A minibinder against a Saprospirales plasmid stabilization protein

A leucine stood out at this site, a greasy side chain among polar and acidic neighbours on one of the target's helices. The target was a plasmid stabilization protein from Saprospirales, possibly just one domain, and the binder had 77 residues.

Target: MAGTYTVTVTPSAIADLQEALNYIAENQSLTSANSIQDEILNAIERLEKMPESHPPVRETHDVVGTKYRRIIAGNYRIIYQVDELRPEVFVIRILHVKRGPDFVRGALL

Starting binder: MPKRYRLIDEDGATVDAEIEDRRVEATARDEETGETRSLSFEVDRDGRPINLTEDDGNSSLDFDPMHLEILSRLAAR

Predicted structure:
């Protein structure tokens, strides 16, 4: 059986998603917000398989190693953690790629 | 093979969902009380929920609209 993971979306990641969608709807369009939502959810869906194939978050690597990994959807990083024993993926944050290192470290550490 | 998701709200209630063939089966659980509420629906070609069935037991749990939006979009894939 191919290893498949339950994908768990945390409250902070859901809040991040809602914040991103609200920003895009207000500053671009509802069509753009719907498009990025679909991109983000498609990326989250793909984490059910081989979630350890994506790179670690560079900003926290020197402190926690490969604890946090990320994939990109549009201008957003989807940051997650893998529990191989459950097996489960925890989507922790959904942050704009232009967020600086201190913000990213504060969100994860 | 169903895809499995868990969505957690700020109050600690959880939604466990299985999605297969454009059908969502979701169970909300209040982790403090153990109360549950179930919802199932299909998603049409436009991504709209149809054939909604819910367990209307004595639970006061409500599904968060954001959770339902996420599950609907995942099922439409």
């Amino acid at each position: 059986m191919a290893g498949t993971y339950t994908v768990t979306v945390t409250p902070s990641a859901i809040a991040d998603l809602q914040e991103a969608l609200n920003y895009i709807a207000e500053n671009q369009s509802l069509t753009s917000a719907n498009s990025i939502q679909d991109e983000i959810l498609n990326a989250i869906e793909r984490l059910e398989k081989m979630p350890e194939s994506h790179p670690p978050v560079r900003e926290t690597h020197d402190v926690v190693g490969t604890k946090y990994r990320r994939i990109i959807a549009g201008n957003y990083r989807i940051i997650y953690q893998v529990d191989e024993l459950r097996p489960e993926v925890f989507v922790i944050r959904i942050l704009h790629v232009k967020r600086g290192p201190d913000f990213v470290r504060g969100a994860l550490l | 093979m169903p895809k499995r998701y868990r969505l957690i709200d700020e109050d600690g209630a959880t939604v466990d969902a299985e999605i297969e063939d454009r059908r969502v089966e979701a169970t909300a659980r209040d982790e403090e009380t153990g109360e549950t509420r179930s919802l199932s629906f299909e998603v049409d070609r436009d991504g709209r929920p149809i054939n909604l069935t819910e367990d209307d037991g004595n639970s006061s749990l409500d599904f968060d609209p954001m959770h339902l939006e996420i599950l609907s979009r995942l099922a439409a894939r």

That leucine was Leu41. The binder laid its helix across it and target Leu17, and paired its first strand with the target's strand at Val7 and Val9. Every structure and outcome here came from computation, not from the bench. Each design was compared with its parent, the best design up to then.

Design 1. With E10N, M66F, L74E and R77S, predicted affinity fell far below the parent's, and no reliable binding pose emerged. Binder Leu74 had rested on target Leu41, while Arg77 had hydrogen-bonded to target Asn42 and formed a salt bridge with Glu45. A charge against leucine and a serine too short for that bridge were plausible liabilities.

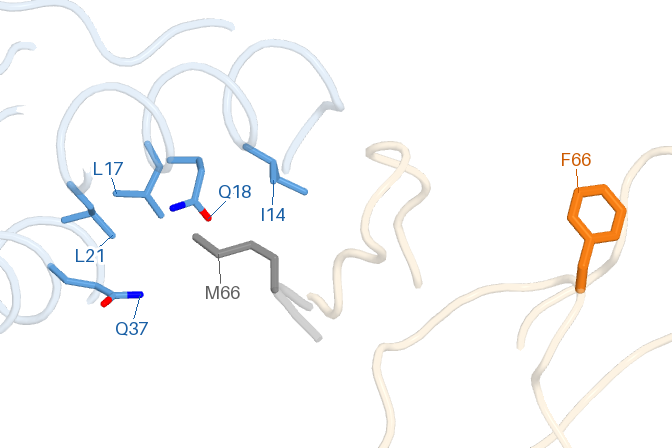
M66F overlaid on the parent's pose near target Ile14, Leu17, Gln18 and Leu21, with the old side chain gray, the new one orange and target residues blue. Only one of the repeated predictions is pictured each time, with dashes for its possible hydrogen bonds; some don't hold up in repeat predictions, and the text doesn't count them.

Design 2. In terms of predicted binding, K3D, R4K, Y5D and L74I were a long step backward, leaving the pose uncertain. Binder Lys3 had lain against target Glu45 and Glu48, where aspartate would probably be repelled. Aspartate also made a poor substitute for binder Tyr5 against the hydrophobic target Val7.

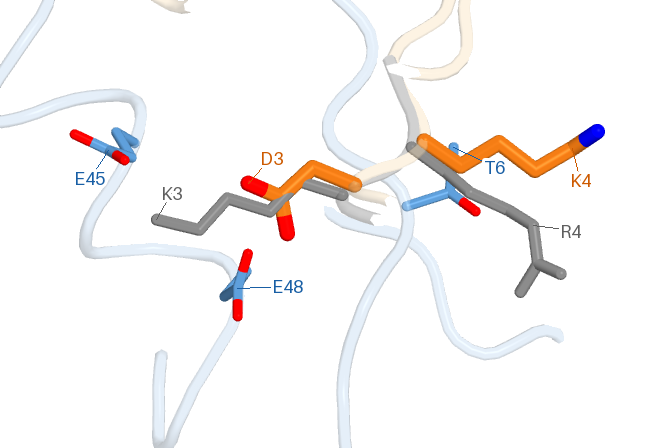
K3D and R4K overlaid on the parent's pose, with target Thr6, Glu45 and Glu48.

Design 3. The L7V, E69D, R73N and R77N variant was expected to lose much of its affinity, and could not be placed with confidence. Binder Arg73 had hydrogen-bonded to target Asn34 and Gln37, covered Leu41 and paired with Asp38. Asparagines at 73 and 77 offered neither the reach nor the charge of arginine, a likely problem along this acidic helix.

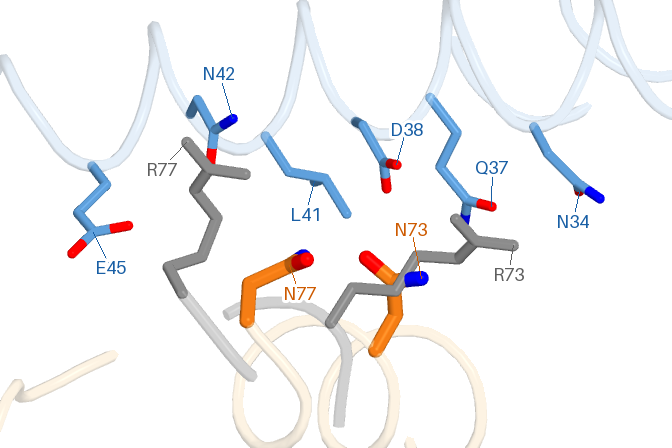
R73N and R77N beside target Asn34, Gln37, Asp38, Leu41, Asn42 and Glu45.

Design 4. When the binder carried R4H, R6K, D9E and I70M, its computed affinity dropped steeply. Binder Arg4 had leaned on target Thr6 and made a backbone hydrogen bond to Val7; histidine only grazed them. Lys6 kept its strand pairing, while Met70 traded target Leu17 for Ile14 and Leu41. A frayed strand end was one possible explanation.

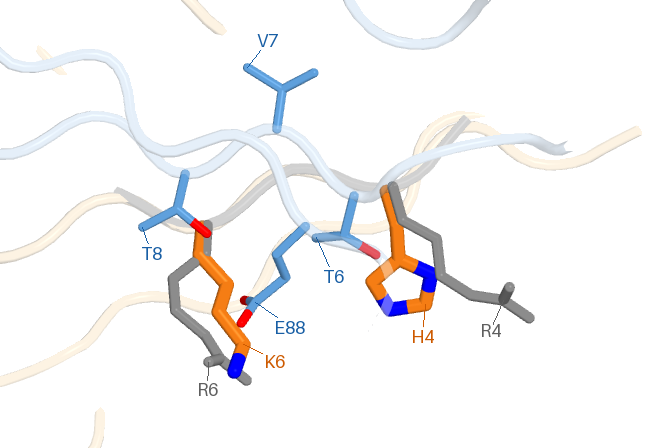
R6K and R4H beside target Thr6, Val7, Thr8 and Glu88.

Design 5. K3I, Y5D, I8K and I70T: a far worse binder by prediction, with no dependable pose. The mutations removed the binder charge facing target Glu45 and put polar groups where binder side chains had covered target Val7, Pro11 and Leu17. Any of these could have mattered.

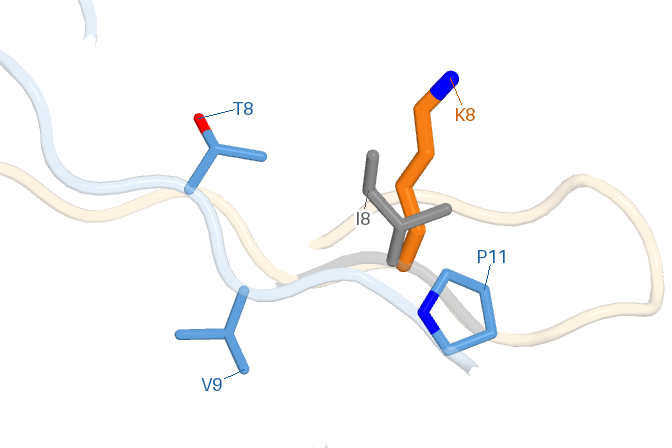
I8K overlaid on the parent's pose, with target Thr8, Val9 and Pro11.

Design 6. Swapped into the parent, R6K, D16S, S40T and M66F boosted predicted binding, and this design became the new parent. Binder Met66 had touched target Leu17 and Gln18; phenylalanine also reached Ile14 and Leu21, as a broad ring might on a hydrophobic patch. Binder Ile70 picked up target Leu41. Binder Arg6 had sat near the like charge of target Arg86, whereas lysine bridged to Glu88. Ser16 and Thr40 of the binder made no lasting contact. M66F had also appeared in design 1, so its company evidently mattered.

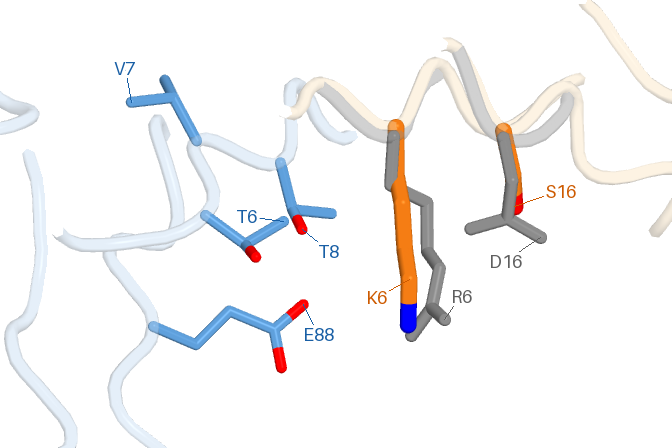
R6K and D16S, with target Thr6, Val7, Thr8 and Glu88.

Design 7. For Y5F, K6R, I8E and H67T, the affinity forecast was a sharp decline. Binder Phe5 still met target Val7, Arg6 kept the bridge to target Glu88, and Glu8 retained isoleucine's contacts, though binder Arg4 slipped off target Thr6 and Thr67 lost a faint touch on target Ile14. The contacts hardly explained so large a fall, but a charge against target Pro11 may have been costly.

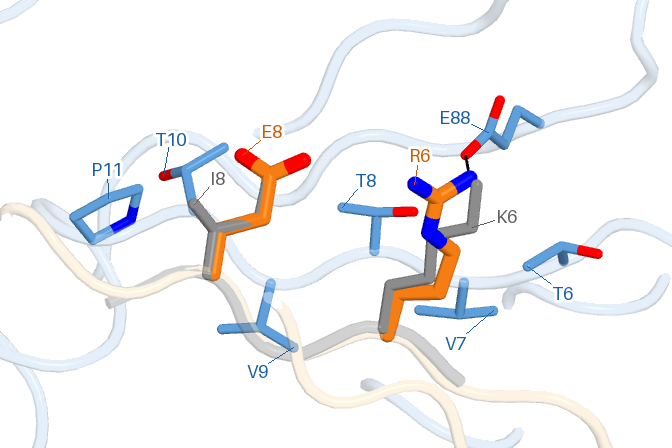
K6R and I8E along target Thr6 to Pro11, with Glu88.

Design 8. As for modelled binding, Y5F, K6R, E10S and F66D were a major setback. Where binder Phe66 had spread across the hydrophobic patch, aspartate merely brushed target Gln18. Binder Ile70 lost target Leu17, and Ser10 drew back from target Pro11. Uncovering the patch seemed the likeliest cause, although Y5F and K6R were shared with the previous design.

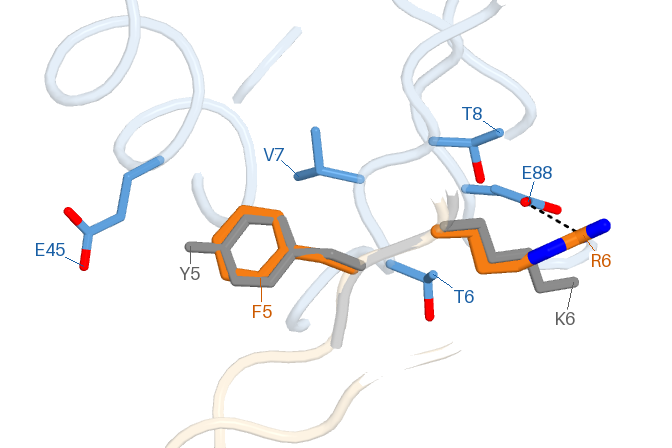
K6R and Y5F beside target Thr6, Val7, Thr8, Glu45 and Glu88.

Design 9. The K6R, T27V, G47A and P49M variant was predicted to keep roughly the parent's affinity, and was not carried forward. Only binder position 6 touched the target. Arginine there sat near target Arg86 but preserved the strand pairing and the Glu88 bridge, suggesting that K6R had not driven the two preceding losses.

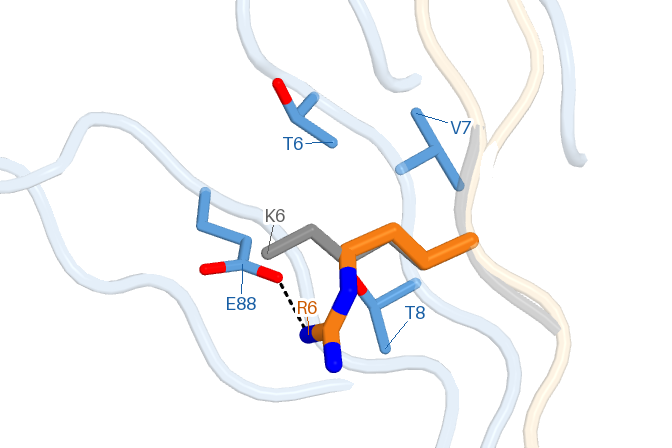
K6R beside target Thr6, Val7, Thr8 and Glu88.

Design 10. Given L7I, F66Y, R73A and L74F, the binder's expected affinity fell. Binder Tyr66 gained a hydrogen bond to target Gln37 but let go of Leu21, Ile7 shifted from target Val9 to Ile14, and Phe74 spread from target Leu41 onto Ile44 and Glu45. Alanine surrendered binder Arg73's polar network, and Arg77 lost its bridge to target Glu45. The new contacts apparently could not repay those losses.

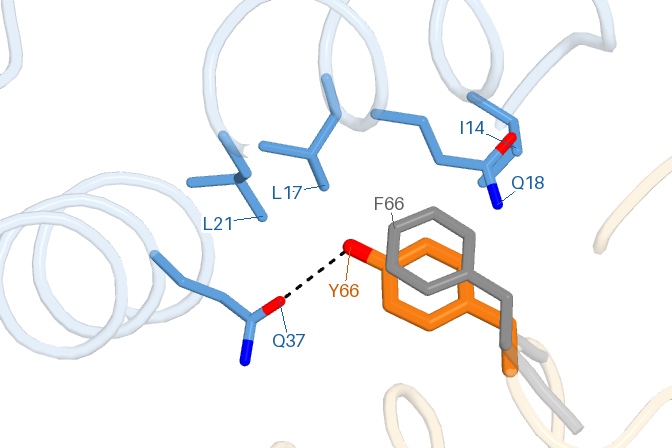
F66Y among target Ile14, Leu17, Gln18, Leu21 and Gln37.

Design 11. Y5F, L7R, D9E and F66M: much weaker predicted binding, and no trustworthy pose. Binder Leu7 had nestled against target Val9, an awkward place for arginine's charge. Methionine at 66 had supported a pose in the starting binder, which made L7R the stronger suspect, though it was never tested alone.

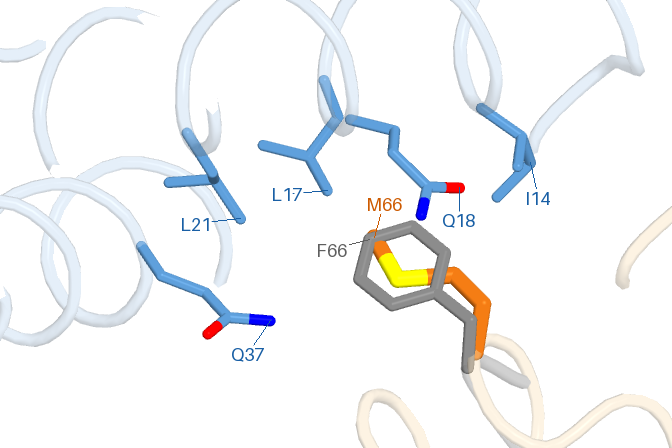
F66M with target Ile14, Leu17, Gln18, Leu21 and Gln37.

Design 12. Introduced together, K6R, R37K, L52A and S60T left computed binding about where it was, and the parent stayed. Binder Arg6 again kept lysine's contacts, and the other mutations lay off the interface. Either basic residue seemed acceptable, which pointed indirectly to M66F as the more useful change in design 6.

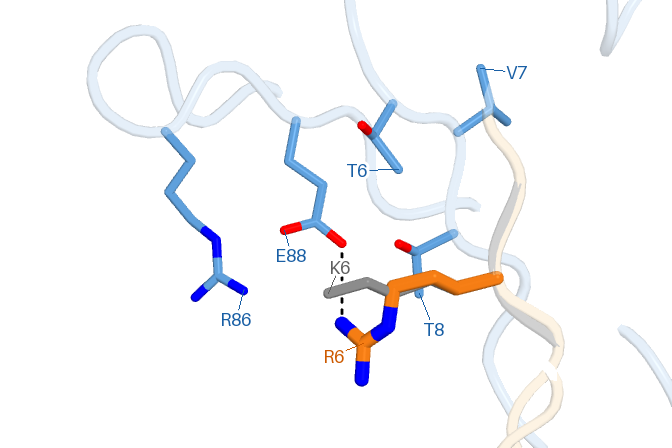
K6R beside target Thr6, Val7, Thr8, Arg86 and Glu88.

Design 13. For D9M, A28L, P49M and E69D, the affinity forecast was an improvement, and all four were carried forward. Binder Glu69 had only skimmed target Gln37, but the shorter aspartate hydrogen-bonded to it, and binder His67 settled against target Ile14. Binder Met9 remained at the fringe of target Pro11, while Leu28 and Met49 made no persistent contact. The hydrogen bond may have helped, but so might changes within the binder's own fold.

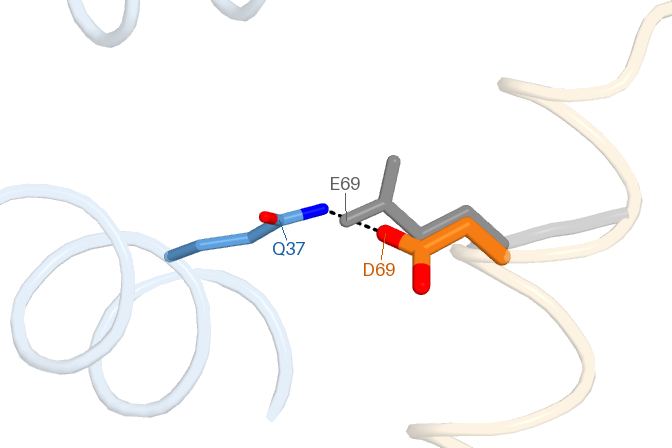
E69D beside target Gln37.

Design 14. In terms of predicted binding, Y5F, F66E, I70R and R77Q fell far short of the parent, with no convincing pose. Binder Phe66 and Ile70 had together covered the surface from target Leu21 to Leu41, and both were now charged, presumably a poor match. Glutamine also lacked the charge binder Arg77 had offered target Glu45.

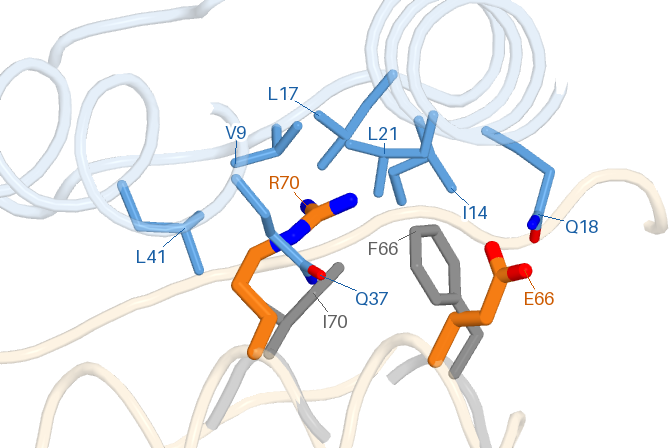
F66E and I70R overlaid on the parent's pose, with target Ile14, Leu17, Leu21 and Leu41.

Design 15. The D11S, T27V, D62E and D64P variant was predicted to gain affinity, and it became the parent. None of these binder positions held steady contact before or after, and binder Lys6 even lost its touch on target Thr6, so the contacts did not explain the gain. Proline might have stiffened the loop leading into the binder's helix.

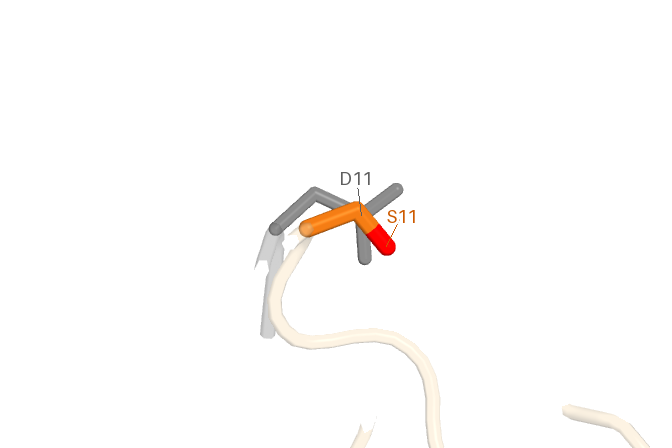
D11S, with no target residue close enough to be drawn.

Design 16. Once the binder carried R4A, M9Y, D69K and R73Y, its modelled affinity plunged and the pose became unreliable. Binder Asp69 had by now been only grazing target Gln37, but Arg73 had still engaged target Asn34, Asp38 and Leu41. Tyrosine could not supply that salt bridge, and alanine removed the long binder side chain beside target Thr6; both probably hurt.

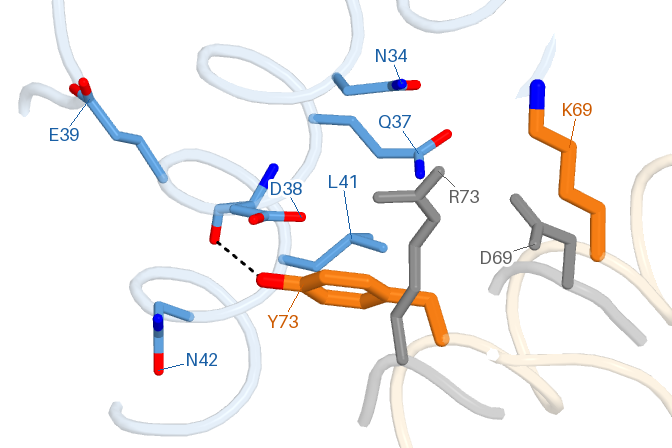
R73Y and D69K beside target Asn34, Gln37, Asp38, Leu41 and Asn42.

The best overall was design 15, which combined its own mutations with those of designs 6 and 13. It had a confidently modelled interface and was predicted to bind far better than the start.

Final binder: MPKRYKLIMESGATVSAEIEDRRVEAVLRDEETGETRSLTFEVDRDGRMINLTEDDGNSSLEFPPFHLDILSRLAAR

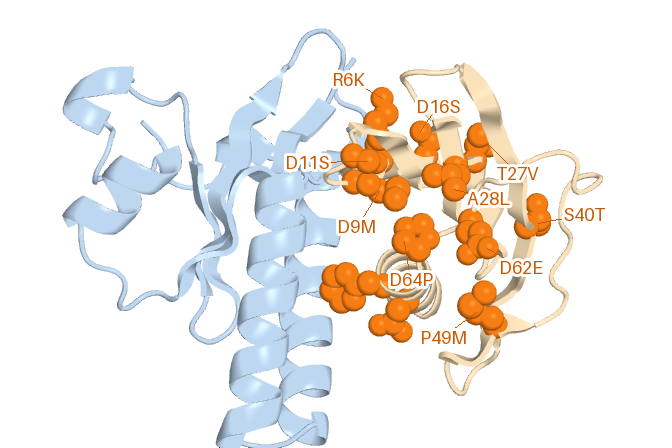
The whole final complex, with the target pale blue, the binder pale orange and side chains that differ from the start as orange spheres.

So what did this target want? Mutations always came in groups, so each preference was an inference. The predictions favored a binder strand paired with target Val7 and Val9, keeping Arg4 beside target Thr6, hydrophobic side chains at binder positions 5, 7 and 8, and either lysine or arginine at 6. Tyrosine was the safer choice at 5, since phenylalanine appeared only in losing designs.

On the binder's helix, they favored Phe66 over target Ile14, Leu17, Gln18 and Leu21, with Ile70 and Leu74 on target Leu41. Long, positive side chains suited the acidic rim: binder Arg73 for target Asp38, and binder Lys3 and Arg77 for target Glu45. What they disfavored was putting charges on the hydrophobic contacts, or shortening, neutralizing or reversing those basic residues.